Student: This site on zinc finger BED domain-containing protein 5 combines hydrophobic side chains, charged helix surfaces and strand backbones that can take hydrogen-bond partners. How does a 74-residue minibinder satisfy all three?

The target is: MEKNSKQIIKKIKEASYKVSYRIALAGEAHVIGESLIKPCLQDIVLCVLDESYSKQVESVSLSNNTVKKRINDIADDIELELISRLQACNAYALQLDESTDVAGLAILLVFVRYDFNKKKLKKICFYVKV

The starting binder is: SEREAVNFARYVARVRREEGEPAEIIPSELDDGTIVIAALDRPRDPEEARRIVRRIAERLAERVGKTPEIYFPN

Here is the predicted structure of the unmutated complex.
């Protein structure tokens, strides 16, 4: 079956972003995308569907460099969105939460409070690297 | 969750350091909007923590064009 190549390319890129984001949220090493997740996904698709779908999955890049790039792109997008939201607000505040000691993580939490859509107060924490 | 936001922020910091671009503010997002985790090795005392928060405020103000209010726990 012939498919729209531009639509398939868009879906392949979107899948790469979604899987990369999940790797970062889980705190896993970025190498598992290529070494574990992709092989597992290909096995599942080949067994449950067929080789045509497995070949499409092969096009989804989860290499170490791709995962790193995707995560960095997502971080950039989140940062720009935050700045845009704060620019649109009349005022915003930073609130220091003295210590949230998350299971072996020594962290400083700084919450950003602002009125977004006038119906919700949002919290944003910053990670500061010295 | 806060744990996931911290995981994301630490991952981004590692990636940017490997590329030679140190990260000072790493935003993170949760289901209900944008959550940015400021995570640092535990400051040695409350005054160091306050200095870090004021530095974050200064950098945000430069980009946003507005100075935030700052609330400390004590």
């Amino acid at each position: 079956m012939e498919k729209n190549s531009k639509q398939i390319i868009k879906k392949i890129k979107e899948a790469s972003y979604k899987v990369s984001y999940r790797i970062a949220l889980a705190g896993e090493a970025h190498v598992i995308g290529e070494s574990l997740i992709k092989p597992c996904l290909q096995d599942i698709v080949l067994c449950v569907l067929d080789e045509s779908y497995s070949k499409q999955v092969e096009s989804v890049s989860l290499s170490n460099n791709t995962v790193k790039k995707r995560i960095n792109d997502i971080a950039d997008d989140i940062e720009l969105e935050l700045i845009s939201r704060l620019q649109a607000c009349n005022a915003y505040a930073l609130q220091l939460d003295e210590s949230t000691d998350v299971a072996g993580l020594a962290i400083l939490l700084v919450f950003v409070r602002y009125d977004f859509n006038k119906k919700k107060l949002k919290k944003i924490c910053f990670y500061v690297k010295v | 969750s806060e744990r996931e936001a911290v995981n994301f922020a630490r991952y981004v910091a590692r990636v940017r350091r490997e590329e030679g671009e140190p990260a000072e503010i790493i935003p993170s997002e949760l289901d209900d909007g944008t959550i940015v985790i400021a995570a640092l090795d535990r400051p040695r005392d409350p005054e160091e923590a306050r200095r870090i928060v004021r530095r974050i405020a200064e950098r945000l103000a430069e980009r946003v064009g507005k100075t935030p209010e700052i609330y400390f726990p004590n």

Tutor: We can compare each variant with the working design, the best one so far. All structures and effects here are computed predictions, without experimental confirmation.

Student: What does V36W/K66S do in the binder?

Tutor: Predicted affinity stays about the same. Strand position 36 trades target I124 for F126. In a loop, serine loses lysine's hydrogen bonds to the target backbone at L86, Q87 and C89. Either those bonds matter little or the mutations offset each other.

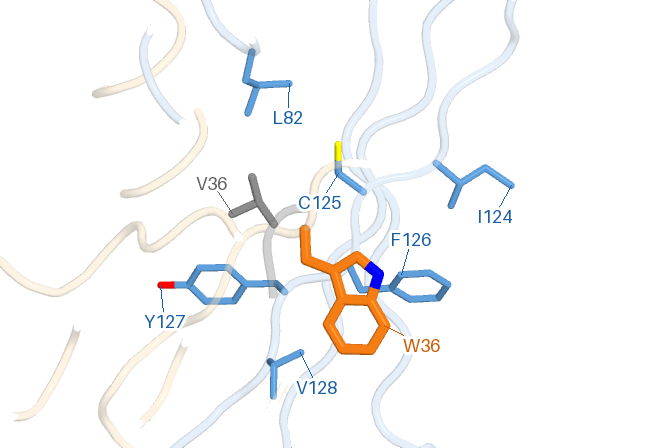
V36W near target I124 and F126, with the old side chain gray, the new one orange and target residues blue. Dashes in these pictures mark polar contacts in a single prediction; only those that persist from model to model count as bonds in the text.

Student: And A39P/T67R?

Tutor: The calculation has no preference. Proline lacks an amide hydrogen, and strand position 39 loses its backbone bonds to target L108 and F126. Loop position 67 only grazes target Y92 either way. New packing elsewhere may compensate.

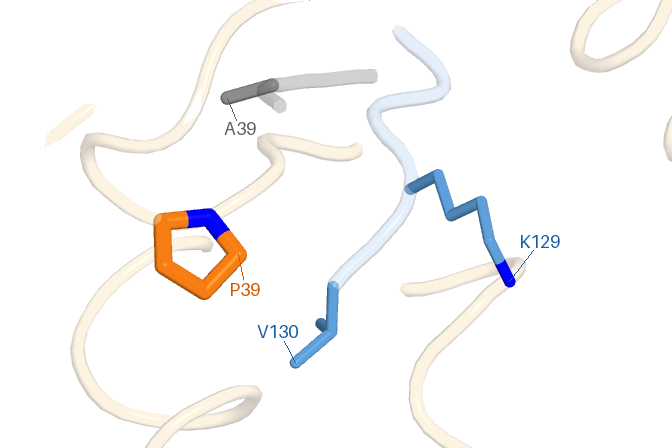
A39P near target K129 and V130, with the old binder overlaid on the new pose.

Student: What about E18L/L40M?

Tutor: Expected affinity hardly moves. The binder's first helix loses a salt bridge to target K68, while methionine on its second strand reaches target V130, possibly an even trade.

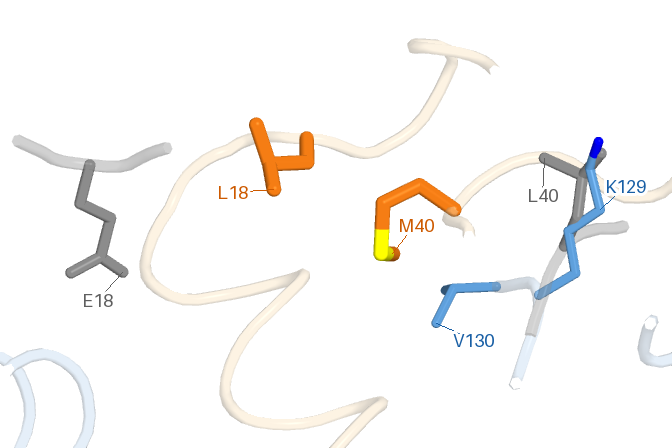
E18L/L40M with target K129 and V130, the old binder overlaid on the new pose.

Student: How does A49I/L60M fare?

Tutor: It is predicted to bind about as tightly. On the second helix, isoleucine rests against target L96 and methionine adds target F126, but binder I52 leaves target L108. Extra hydrophobic contact need not bring a net gain.

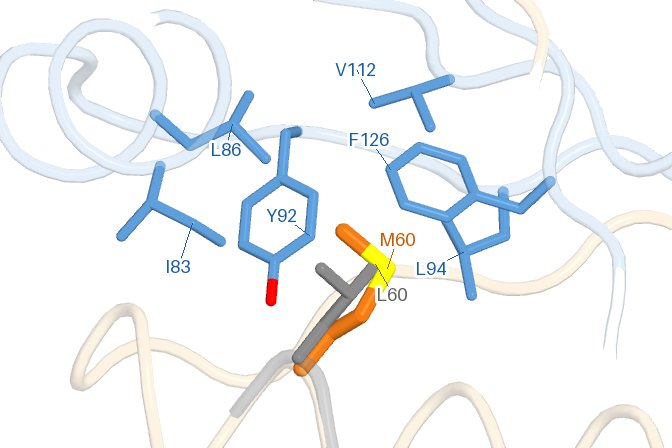
L60M among target L86, Y92, L94 and F126.

Student: And T34L/Y71A?

Tutor: The calculation rates it about equal. Leucine on the second strand meets target E81 and R85. Alanine on the third gives up the ring's packing against target A93 and Q95 but keeps the backbone bonds to L94 and L96, which may be what matters there.

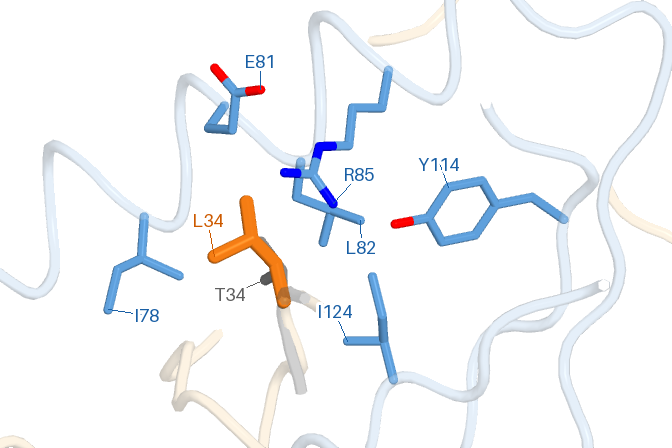
T34L near target E81, L82 and R85.

Student: What happens with D32L/I52E?

Tutor: Modelled affinity is similar, so the starting sequence remains the working design. Loop position 32 has no lasting target contact either way. Glutamate on the second helix still lies against target L108, presumably through its methylene groups.

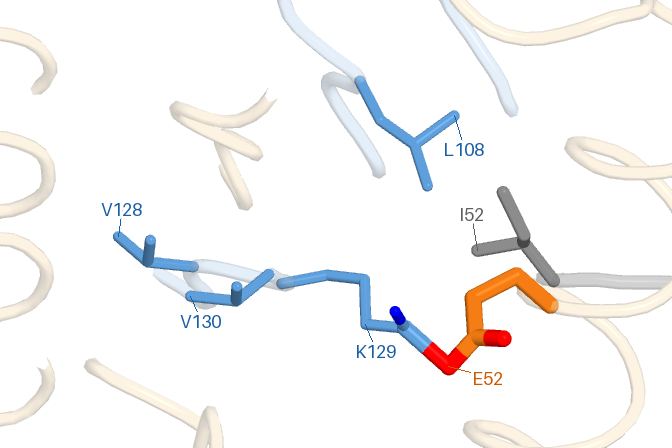
I52E near target L108 and K129.

Student: And E29M/G33N?

Tutor: This variant is predicted to bind more tightly and becomes the working design. Glutamate on the first strand hardly reaches target I78, whereas methionine packs against it, plausibly a better match for that nonpolar side chain. Binder N33, in a loop, gains a backbone bond to target Y114, and binder I35 gains one to target V112. Neither mutation can be credited alone.

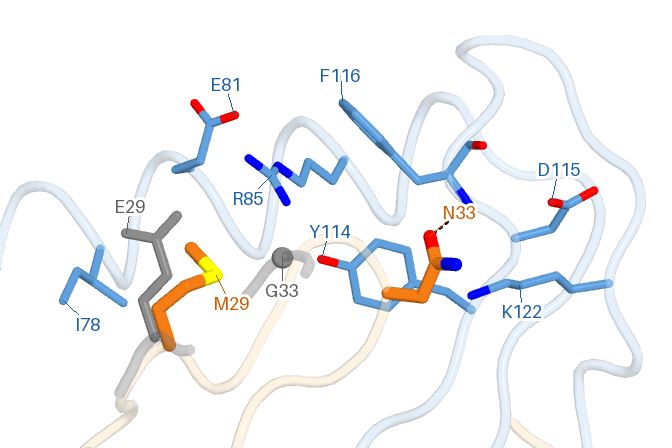
E29M/G33N near target I78, R85 and Y114, with the old binder overlaid on the new pose.

Student: What does I37K do on that background?

Tutor: It is expected to reduce affinity and is dropped. Isoleucine packs against target V112 and pairs its backbone with V110. With lysine the binder shifts, and its second strand pairs with target C125 through Y127 instead. A charge probably fits poorly in the hydrophobic spot that isoleucine occupies.

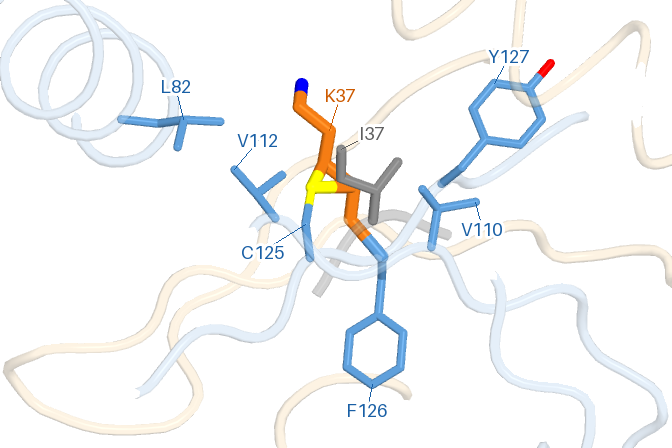
I37K among target L82, V110, V112 and F126.

Student: How about A49S?

Tutor: Predicted binding is essentially unchanged. The new hydroxyl on the second helix bonds to target E98, but binder A39 loses its backbone bond to target L108. A new hydrogen bond may also merely replace one made with water.

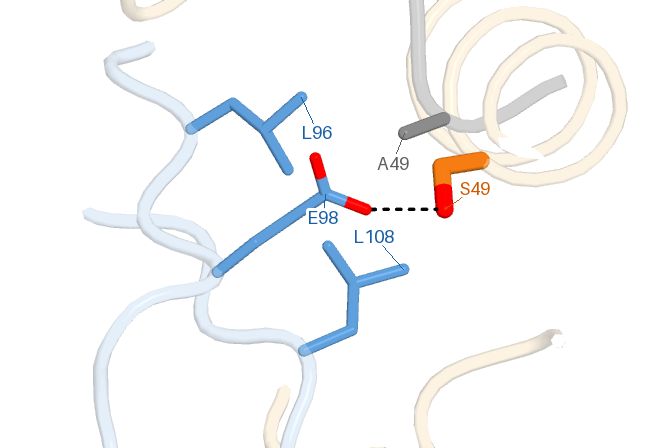
A49S beside target L96, E98 and L108.

Student: And V64A?

Tutor: It is neutral in the calculation. Valine on the second helix touches target I83, L86, Q87 and Y92, while alanine keeps only L86. Binder L60 now reaches that leucine too, perhaps making up for the lost bulk.

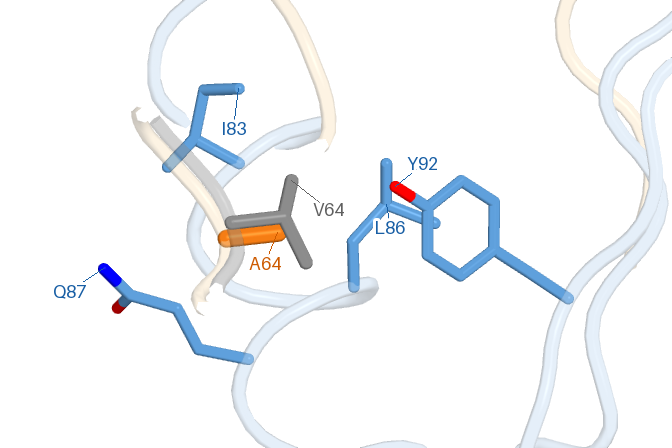
V64A facing target I83, L86, Q87 and Y92.

Student: What comes of V12M?

Tutor: It is predicted to bind more weakly, so valine stays. Valine on the first helix sits against target A75, and methionine extends to I71 and N72 as well. Neighbouring binder residues lose polar bonds to target H30, K68 and N72, suggesting that the longer side chain disturbs how the helix sits.

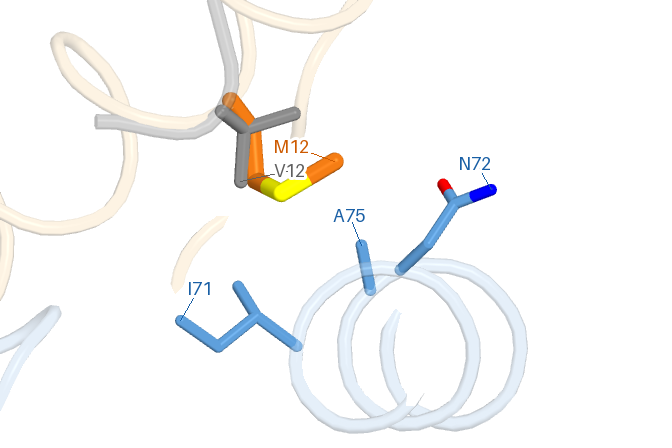
V12M beside target I71, N72 and A75.

Student: And R42V?

Tutor: It is favored by the calculation and joins the working design. This loop position keeps its backbone bond to target A106, while its packing moves from A106 to L108. Binder V6 and I35 also gain contacts with target I107 and I78, respectively. A compact, uncharged residue may help the wider interface settle against these hydrophobic groups.

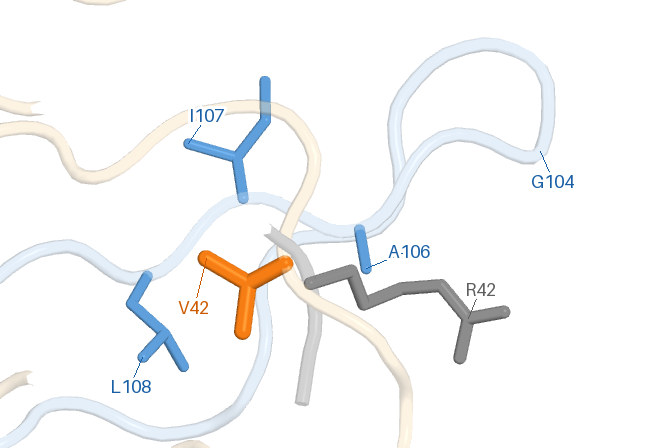
R42V near target A106, I107 and L108.

Student: What about D41V/Y71F?

Tutor: Little change in affinity is expected. Phenylalanine preserves tyrosine's contacts with target A93 through L96, so the hydroxyl looks dispensable. Loop position 41 only skims the target with either residue. Binder V42 loses its contacts with target A106 and L108, so those alone may not explain its benefit.

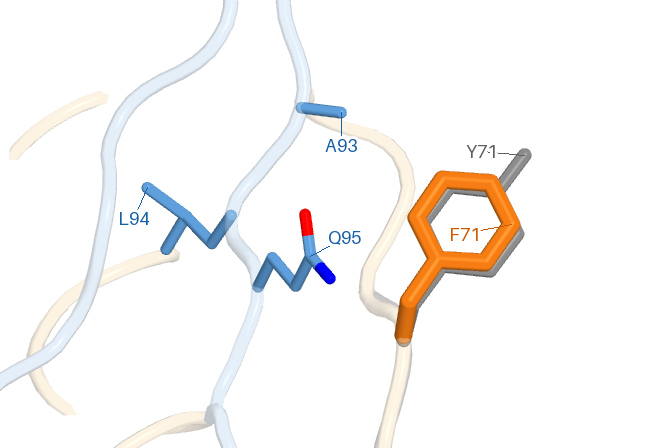
Y71F alongside target A93, L94 and Q95.

Student: And I26V/D41V?

Tutor: It comes out level in the calculation, leaving the working design as it is. Strand position 26 makes no persistent target contact, and position 41 exchanges a faint touch on target A106 for one on L108.

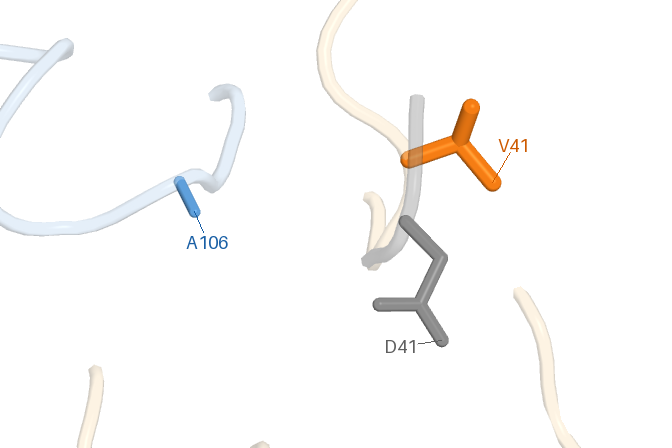
D41V near target A106.

Student: How does V6I/V42R compare?

Tutor: It is disfavored by the calculation and is not kept. Position 6 on the first helix moves from target I107 to V102 and L109. The restored arginine still touches target L108 and adds packing with A106 and I107, but binder I35 and I37 lose target I78 and L82, respectively. This fits the earlier preference for valine at 42, although V6I may contribute.

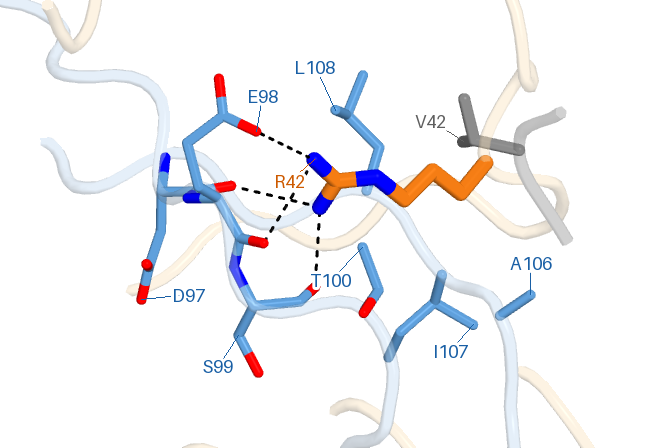
V42R near target A106, I107 and L108.

Student: And R16E/R44K?

Tutor: It is predicted to bind far more weakly. Binder R16, on the first helix, hydrogen-bonds to target N72 and forms a salt bridge with D76. Glutamate loses both and may be repelled by that aspartate. In the loop, lysine retains the charge of binder R44 yet loses its salt bridge to target D101. Either mutation, or both, could cause the drop.

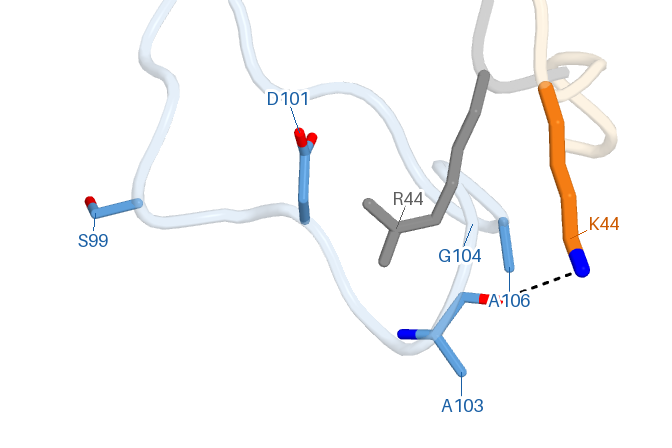
R44K near target D101 and G104.

Student: Which design is best overall?

Tutor: The one carrying E29M/G33N/R42V. It is predicted to bind far more tightly than the start, and its interface is modelled with confidence.

Its sequence is: SEREAVNFARYVARVRREEGEPAEIIPSMLDDNTIVIAALDVPRDPEEARRIVRRIAERLAERVGKTPEIYFPN

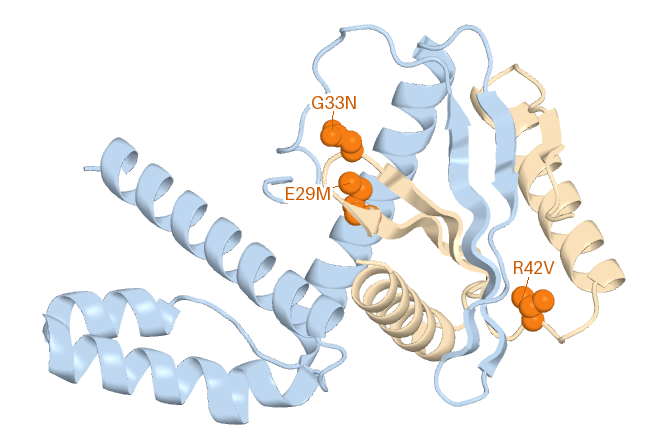
The final complex, with the target pale blue, the binder pale orange and the E29M/G33N/R42V side chains as orange spheres.

Student: So what does this target want from a binder?

Tutor: The predictions favor backbone pairing supported by hydrophobic packing. Binder I37, A39 and V42 pair with target V110, L108 and A106, while binder E69 and Y71 pair along target Y92 to L96. Aromatic binder residues F8 and Y11 cover the target's helices, and nonpolar L60 meets target L86, Y92 and L94.

In the binder, they also favor methionine at 29 together with asparagine at 33, a hydrophobic residue at 37, compact valines at 12 and 42, and arginines at 16 and 44 facing target D76 and D101. They argue against lysine at 37, methionine at 12, and the pairs V6I/V42R and R16E/R44K. Simply adding contacts often leaves predicted affinity where it is.